Designing a nanobody against UPF0102 protein CLOHIR_01188

A surface that mixes charged and greasy side chains poses a chemical problem: a binder has to cover the hydrocarbon without stripping water from polar groups and leaving them unpaired. Our site, on the clostridial UPF0102 protein CLOHIR_01188, is of this kind. Glutamates and lysines share a helix with isoleucine and methionine, flanked by loops and a strand.

The target sequence is: MNNVEKGKIGEDIALEFLKKKGATIKERNFRGRFGEIDIIAFFNTTEIVFIEVKSRSSCRYGFPAEAVGKSKQNKIRKTAEEYIMKNNLHRVSIRFDVVEIYMNDKKIRHIVNAF

The starting binder, a nanobody of 116 residues, is: EVQLQASGGGLVQAGGSLRLSCAASRSNISDYITGWYRQAPGKQRELVASIGTSGVTYYPDSVKGRFAISRDNAENTVYLQMNSLKPEDTAVYYCNTYRLGGRDFWGQGTQVTVSS

All structures and binding outcomes here are computed, and would need experiments to confirm them. Residues are numbered sequentially along each chain, not by an antibody scheme. Mutations always belong to the binder, whose variable loops are CDR1, CDR2 and CDR3. Each trial modifies the running best, initially the starting design.

Trial 1 is Tyr98→Ala in CDR3, where the tyrosine rests against target His90. As a variant of the running best, it is predicted to be a weaker binder. Alanine scarcely reaches the histidine, so the likely cost is the broad contact that an aromatic ring supplies. Tyr98 stays.

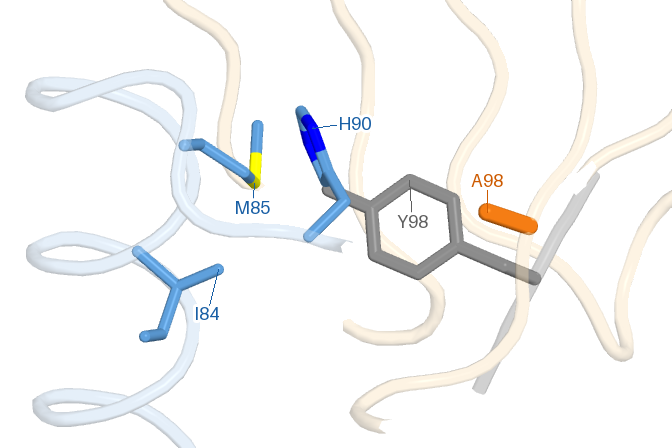
Tyr98→Ala beside target Ile84, Met85 and His90, with the old side chain gray, the new one orange and target residues blue. Here and below, any dashes link polar atoms that lie close in one sampled model; only those that persist from model to model count as bonds in the text.

Trial 2 is Ile33→Met in CDR1, where the isoleucine lies against Glu81 and Met85 of the target helix. As for this mutation, the binder ends up binding far worse in the prediction. No reliable bound arrangement emerges, so we can only suspect that a long, flexible chain substitutes poorly for a compact, branched one.

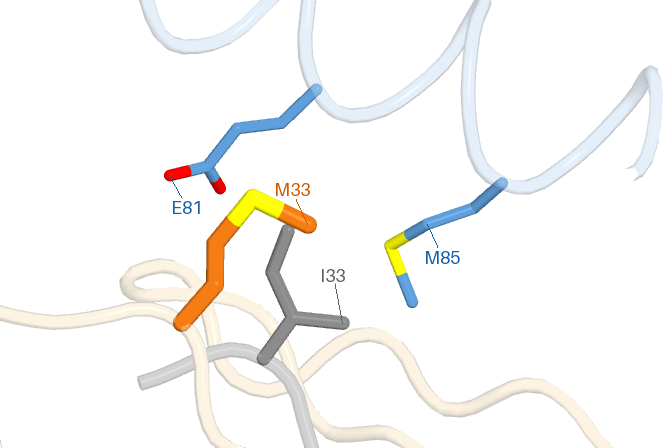
Ile33→Met with target Glu81 and Met85.

Trial 3 is Ser50→Gly/Gly101→Gln. The CDR2 serine only grazes target Met85, and the CDR3 glycine only grazes target Ile94. My read on the prediction: probably a gain in affinity. Gly50 remains marginal, but Gln101 now leans on Ser93 of the target strand, and binder Ser54 gains hydrogen bonding to target Glu81. The added strand contact may help, although neither mutation can take sole credit. Both enter the running best.

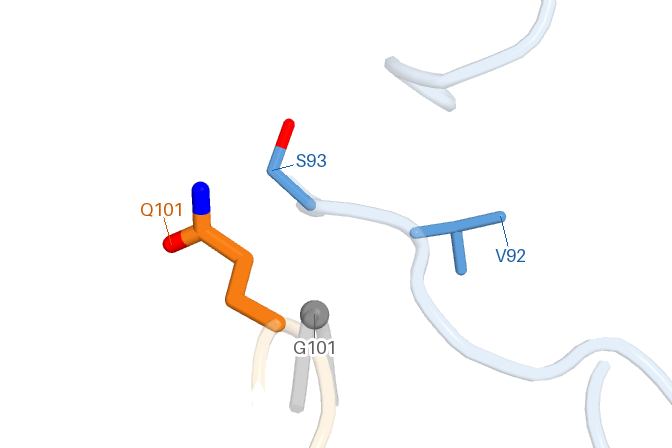
Gly101→Gln near target Val92 and Ser93, with the old binder laid onto the new pose.

Trial 4 is Gly52→Ser/Leu100→Tyr. Gly52, in CDR2, hardly meets target Glu81 and Met85, while Leu100, in CDR3, nestles among target Ile84, Val92 and Ile94. The double mutation severely compromises predicted affinity and yields no dependable pose. A large ring with a polar tip may fit that aliphatic patch badly, but this trial alone cannot assign the blame.

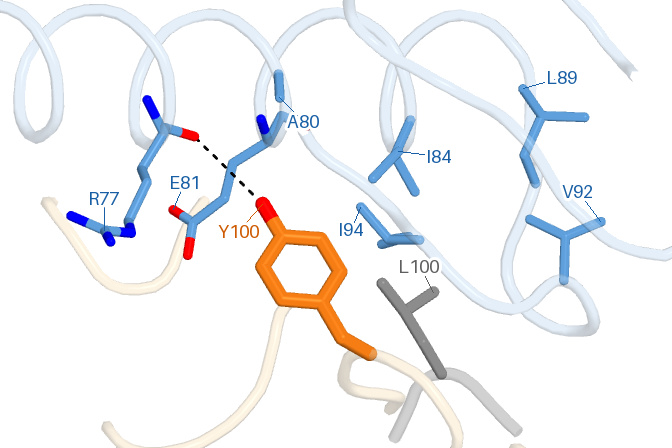
Leu100→Tyr amid target residues including Ile84, Leu89, Val92 and Ile94.

Trial 5 is Thr53→Trp in CDR2. The threonine hydrogen-bonds to target Glu81 through both backbone and side chain. This variant is computed to be affinity-lowering. Tryptophan lies against target Glu81 and Ile94, but those hydrogen bonds vanish. In this setting, extra surface apparently fails to repay the carboxylate's loss of polar partners.

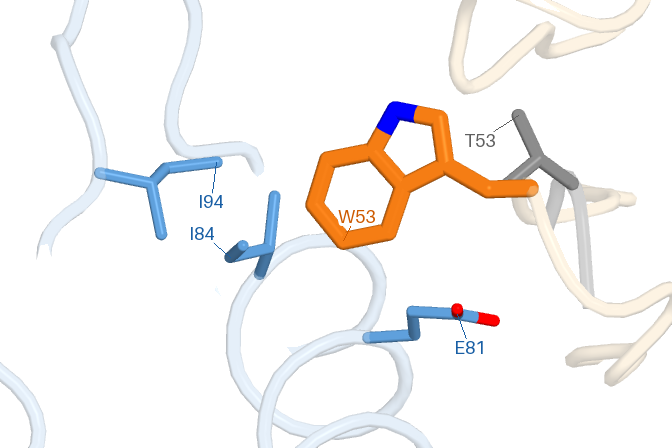
Thr53→Trp with target Glu81, Ile84 and Ile94.

Trial 6 is Ile51→Leu, at a CDR2 position in only faint contact with target Met85. As a variant of the running best, it is predicted to be a much weaker binder. Leucine is just as peripheral, and binder Val56 loses its contact with target Glu81. The contacts do not explain so large an effect, though moving a side-chain branch could disturb how the loop is supported.

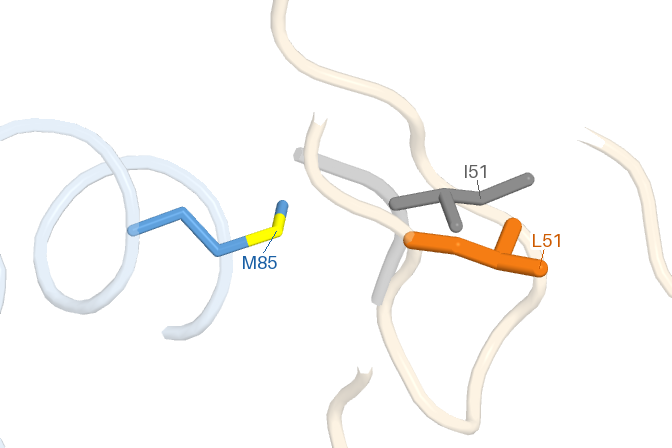
Ile51→Leu near target Met85.

Trial 7 is Gly52→Asn/Thr53→Arg, replacing the glycine that skims the target helix and the threonine bonded to target Glu81. As for this pair, the binder is expected to end up binding worse. Asn52 reaches target Met85 and Arg53 forms a salt bridge with Glu81, but the pose shifts, and binder positions 53 and 54 give up their earlier hydrogen bonds to that glutamate. An exposed charge pair may be worth less than the bonds it displaces.

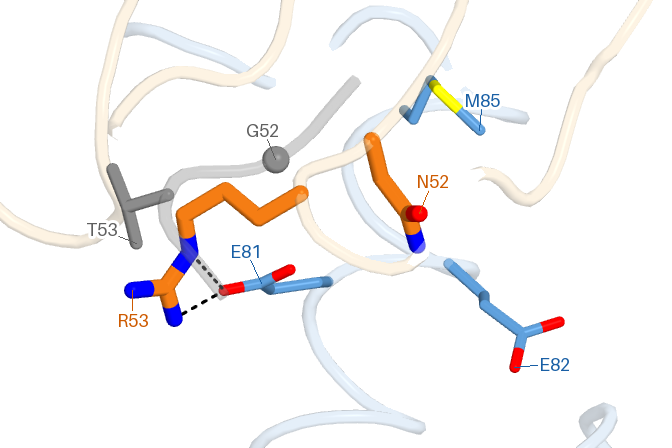
Gly52→Asn/Thr53→Arg with target Glu81, Glu82 and Met85.

Trial 8 is Thr53→Trp/Tyr98→Phe/Gln101→Gly. In the running best, Thr53 bonds to target Glu81, Tyr98 touches target His90 and hydrogen-bonds to the backbone of target Leu89, and Gln101 meets target Ser93. My read on the computed result: probably a loss in affinity. Trp53 keeps the backbone bond to Glu81, Phe98 contacts target Ile84, Leu89 and His90, and Gly101 pairs its backbone with that of target Val92. Removing the hydrogen-bonding hydroxyls is a plausible cost, and Trp53 alone is already unfavorable in this background.

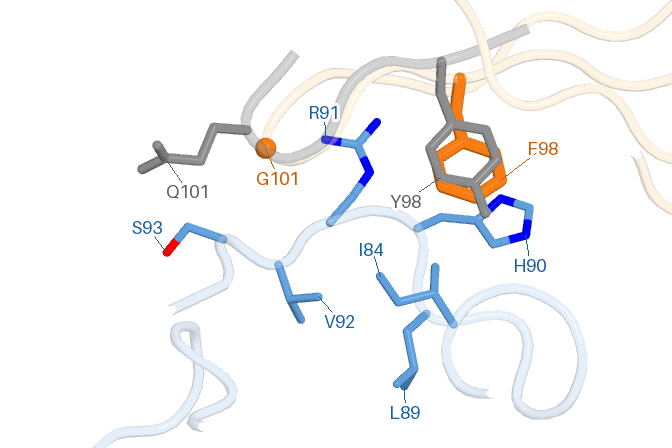
Tyr98→Phe/Gln101→Gly with target Ile84 and the stretch from Leu89 to Ser93.

Trial 9 is Gly52→Ser alone, at the glycine that sits at the fringe of target Glu81 and Met85. The mutation boosts predicted affinity and joins the running best. Serine settles against Met85, while binder Ser54 trades its bonds to Glu81 for contact with target Phe34 and Lys78. A small side chain seems to fill unused space. This also points to Tyr100 as the likelier trouble in trial 4.

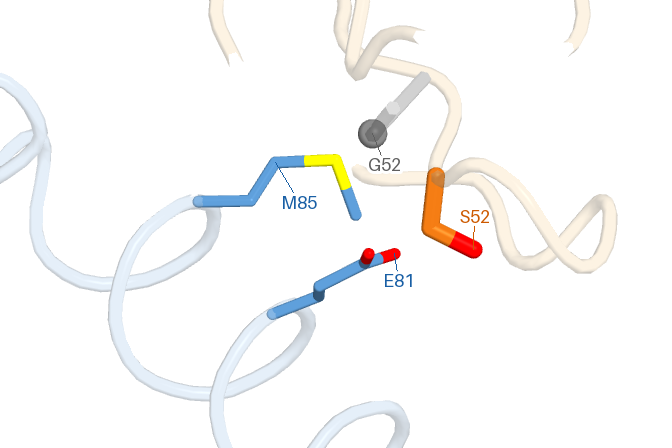
Gly52→Ser with target Glu81 and Met85.

Trial 10 is Thr53→Trp/Arg99→Lys/Asp104→Glu. Thr53 bonds to target Glu81. In CDR3, Arg99 has no lasting target contact, while Asp104 hydrogen-bonds to target His90 and forms a salt bridge with target Arg91. The variant is computed to be roughly affinity-preserving, so the running best stands. The pose shifts, Trp53 rests on Glu81, and binder Ser52 and Ser54 take over the hydrogen bonding to it. Glu104 loses the salt bridge but bonds to target Asn88. Gains and losses appear to cancel.

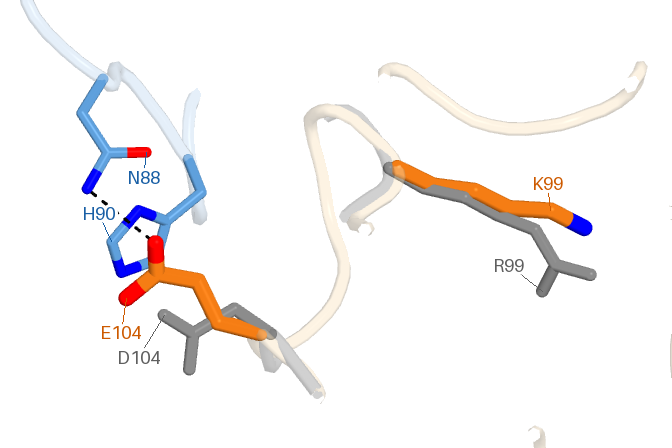
Asp104→Glu/Arg99→Lys near target Asn88 and His90, with the old binder laid onto the new pose.

Trial 11 is Asp31→Ser/Thr53→Trp/Asp104→Glu. Asp31, in CDR1, has no persistent partner on the target; Thr53 holds target Glu81, and Asp104 holds target His90 and Arg91. As a variant of the running best, this is predicted to be a stronger binder, and all three mutations are carried forward.

Again the pose shifts and binder Ser52 and Ser54 bond to Glu81. Trp53 now spans target Glu81 and Ile94, and Glu104 keeps the His90 hydrogen bond without the salt bridge. Tryptophan may be acceptable here, unlike in trial 5, because Ser52 helps satisfy the carboxylate. Ser31 makes no steady contact, so direct contacts at positions 31 and 99 do not explain the advantage over trial 10.

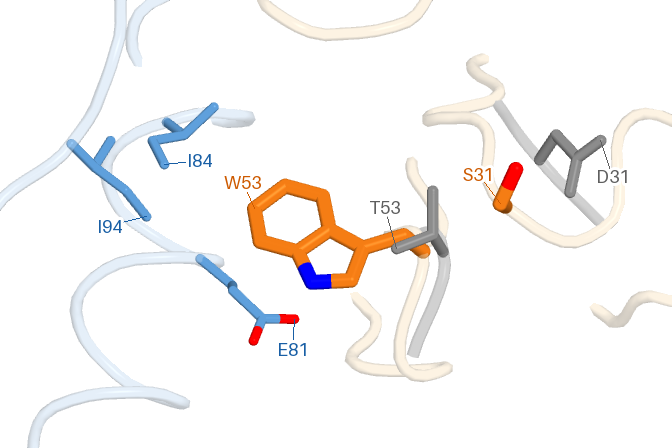
Thr53→Trp/Asp31→Ser with target Glu81, Ile84 and Ile94, the old binder laid onto the new pose.

Trial 12 is Tyr98→Phe/Leu100→Asn/Gln101→Ala. Tyr98 engages target Leu89 and His90, and Gln101 touches target Ser93. Leu100 covers target Ile84, Val92 and Ile94 while its backbone hydrogen-bonds with the backbone of target Arg91 and Val92. As for this set, the modelled binder ends up binding worse. Phe98 packs well without the Leu89 bond, and Ala101 still meets Ser93. Asn100 retains only Ile94, touching it and bonding to its backbone. Lost hydrophobic cover and backbone pairing are likely contributors.

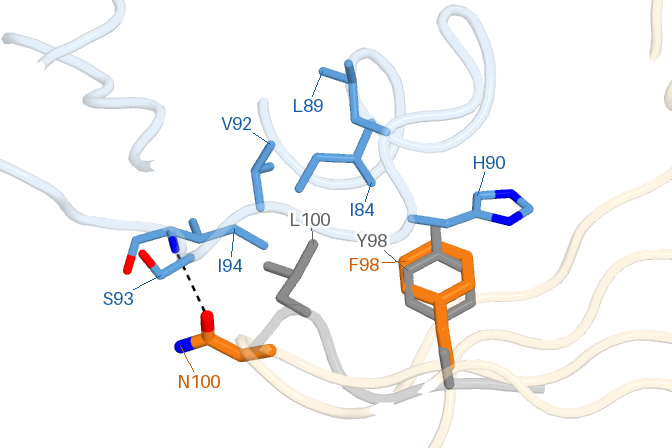
Leu100→Asn/Tyr98→Phe near target Ile84, Leu89, His90, Val92 and Ile94, with the old binder laid onto the new pose.

Trial 13 is Val56→Thr/Tyr98→Phe/Gln101→Ile. Val56, in CDR2, lies against target Lys78 and Glu81, Tyr98 against target Leu89 and His90, and Gln101 against target Ser93. My read on the prediction: probably a large loss in affinity. Thr56 hydrogen-bonds to Glu81 and touches target Phe34 and Met85, but Phe98 loses the Leu89 bond and Ile101 hardly engages the strand. Binder Trp53 also leaves target Ile94. The damage may be spread over several positions.

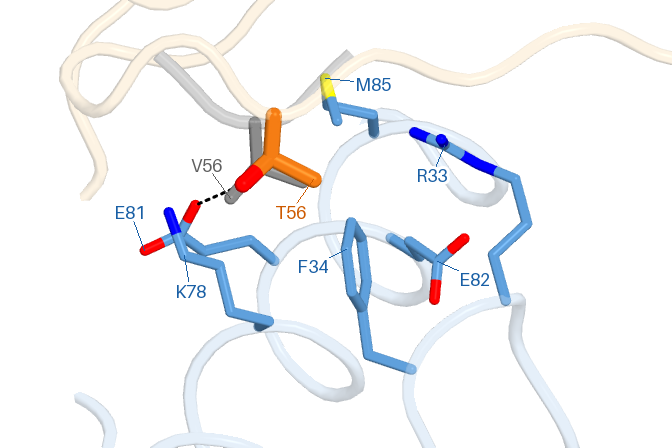
Val56→Thr among target residues including Phe34, Lys78, Glu81 and Met85.

Trial 14 is Ser54→Ala, at a CDR2 serine that hydrogen-bonds to target Glu81. The mutation sharply compromises predicted affinity. Alanine makes little contact with the glutamate, and the effects spread: binder Trp53 leaves target Ile94, and binder Tyr98 and Glu104 lose their bonds to target Leu89 and His90, respectively. Since only a hydroxyl is removed, its hydrogen bond probably helps seat the whole binder.

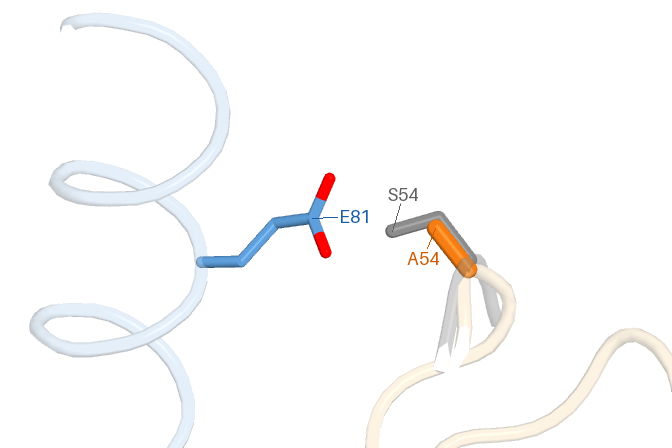
Ser54→Ala beside target Glu81.

Trial 15 is Leu100→Phe, at the leucine that covers target Ile84, Val92 and Ile94. This variant is computed to be strongly affinity-lowering. The ring still contacts Ile84 and Ile94, but backbone pairing with target Arg91 and Val92 disappears, as does the bond from binder Tyr98 to target Leu89. Hydrophobicity alone seems insufficient, and the larger, flat side chain may push CDR3 out of register.

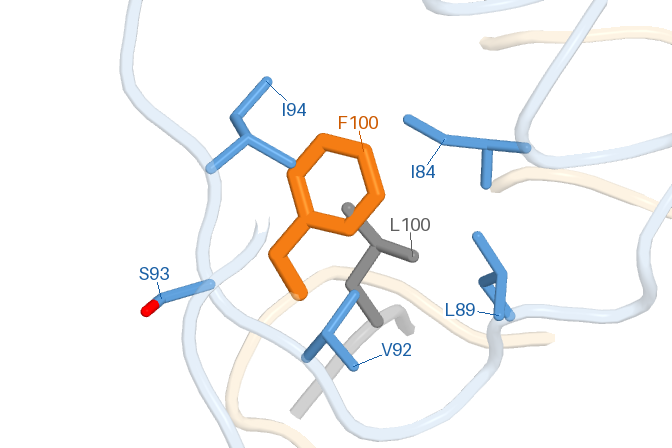
Leu100→Phe with target Ile84, Leu89, Val92, Ser93 and Ile94.

Trial 16 is Leu100→Arg, replacing the same leucine on the same aliphatic patch. As a variant of the running best, it is predicted to be a far weaker binder. Arginine contacts only target Ile94, and the backbone pairing is again absent. A charged group is expensive to remove from water, and it apparently finds no compensating partner here.

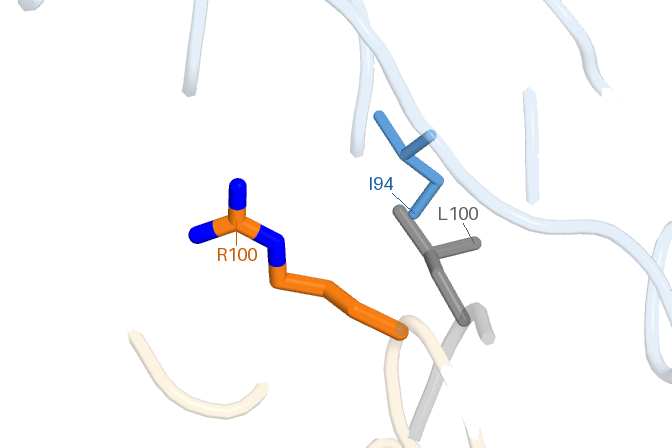
Leu100→Arg near target Ile94, with the old binder laid onto the new pose.

Trial 17 is Gly50→Ser/Ser52→Gly/Glu104→Asp, restoring three starting residues. Gly50 skims target Met85, Ser52 touches it and bonds to target Glu81, and Glu104 touches and bonds to target His90. As for these reversions, the binder is expected to end up binding worse. Ser50 stays peripheral and Asp104 regains the salt bridge with target Arg91, but Gly52 all but lets go of the helix. This fits the idea that Trp53 needs Ser52 beside it, without isolating that effect.

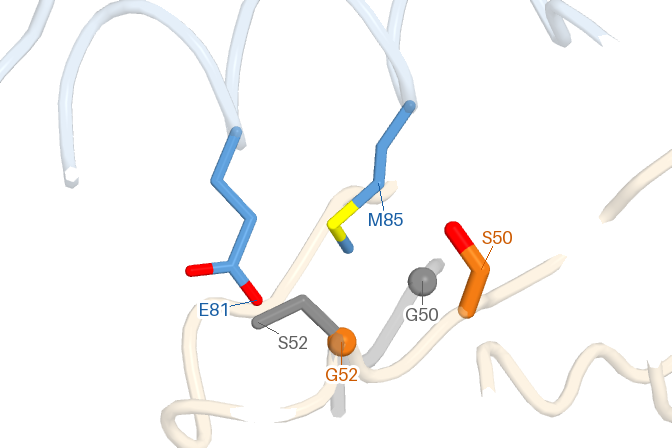
Ser52→Gly/Gly50→Ser with target Glu81 and Met85.

Trial 18 is Val56→Leu/Tyr58→Thr, both in CDR2. Val56 contacts target Lys78 and Glu81, and Tyr58 lies across target Met85 and Lys86. The double mutation greatly compromises predicted affinity. Leu56 adds contact with target Phe34, but Thr58 no longer reaches Lys86. Hydrogen bonds from binder Tyr37 to target Asn88 and from binder Thr57 to target Arg33 are also lost. The missing ring, the bulkier leucine or both could be responsible.

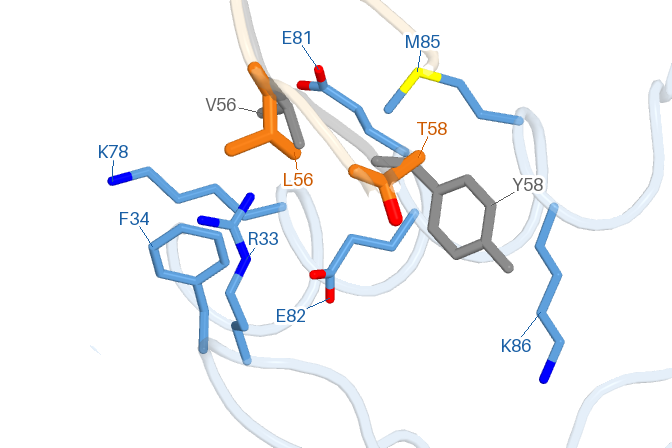
Val56→Leu/Tyr58→Thr among target residues including Phe34, Lys78, Glu81, Met85 and Lys86.

Trial 19 is Ser54→Asn/Thr57→Gln/Leu100→Phe. Ser54 bonds to target Glu81, Thr57 in CDR2 bonds to target Arg33 through backbone and side chain, and Leu100 occupies the aliphatic patch. The triple mutation severely compromises predicted affinity. There is no trustworthy pose from which to read new contacts. Phe100 is very costly by itself in trial 15, so we learn little about the other two changes.

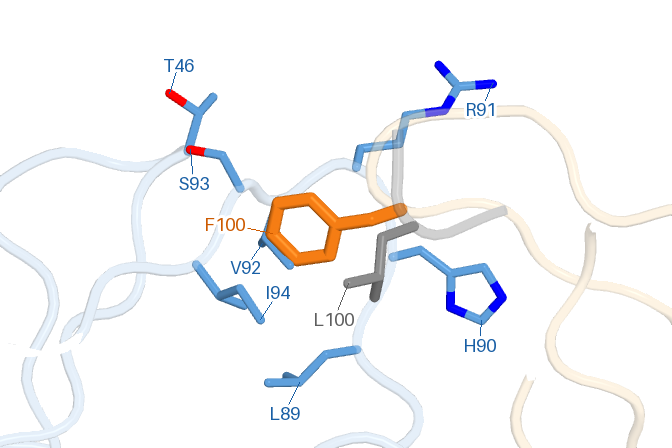
Leu100→Phe near target Thr46 and the stretch from Leu89 to Ile94, with the variant laid onto the earlier design's pose.

The best design overall is that of trial 11, which carries Asp31→Ser/Ser50→Gly/Gly52→Ser/Thr53→Trp/Gly101→Gln/Asp104→Glu. It is predicted to bind far better than the start, and its interface is modelled with confidence.

Its sequence is: EVQLQASGGGLVQAGGSLRLSCAASRSNISSYITGWYRQAPGKQRELVAGISWSGVTYYPDSVKGRFAISRDNAENTVYLQMNSLKPEDTAVYYCNTYRLQGREFWGQGTQVTVSS

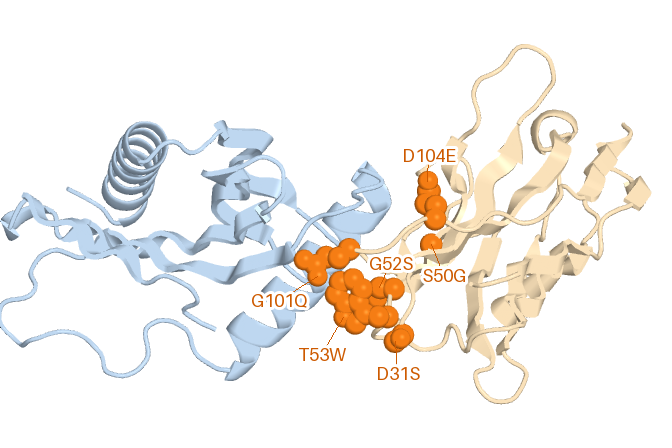
The whole final complex, with the target pale blue, the binder pale orange and side chains that differ from the start as orange spheres.

What does this target want from a binder? Along its helix, the predictions favor small hydroxyl side chains at binder positions 52 and 54 to pair with target Glu81. Tryptophan at 53 can then reach target Ile94, though it features in an improvement only alongside Ser52 and other changes. Around this polar center, the favored binder keeps Ile33, Val56 and Tyr58 against the helix, Thr57 bonded to target Arg33, and framework Tyr37 bonded to target Asn88.

In CDR3, the predictions favor leucine at 100, which fits target Ile84, Val92 and Ile94 while allowing the backbones to pair. They also favor tyrosine at 98, with a ring for target His90 and a hydroxyl for the backbone of target Leu89. Binder Gln101 and Glu104 contact target Ser93 and His90, respectively, although their individual worth is untested.

The predictions argue against aromatic, polar or charged replacements for binder Leu100, and against removing the Ser54 hydroxyl or the Tyr98 ring. They also discourage trading the hydrogen bonds around target Glu81 for bulk or a salt bridge, and assuming that conservative swaps at binder Ile33 or Ile51 are harmless.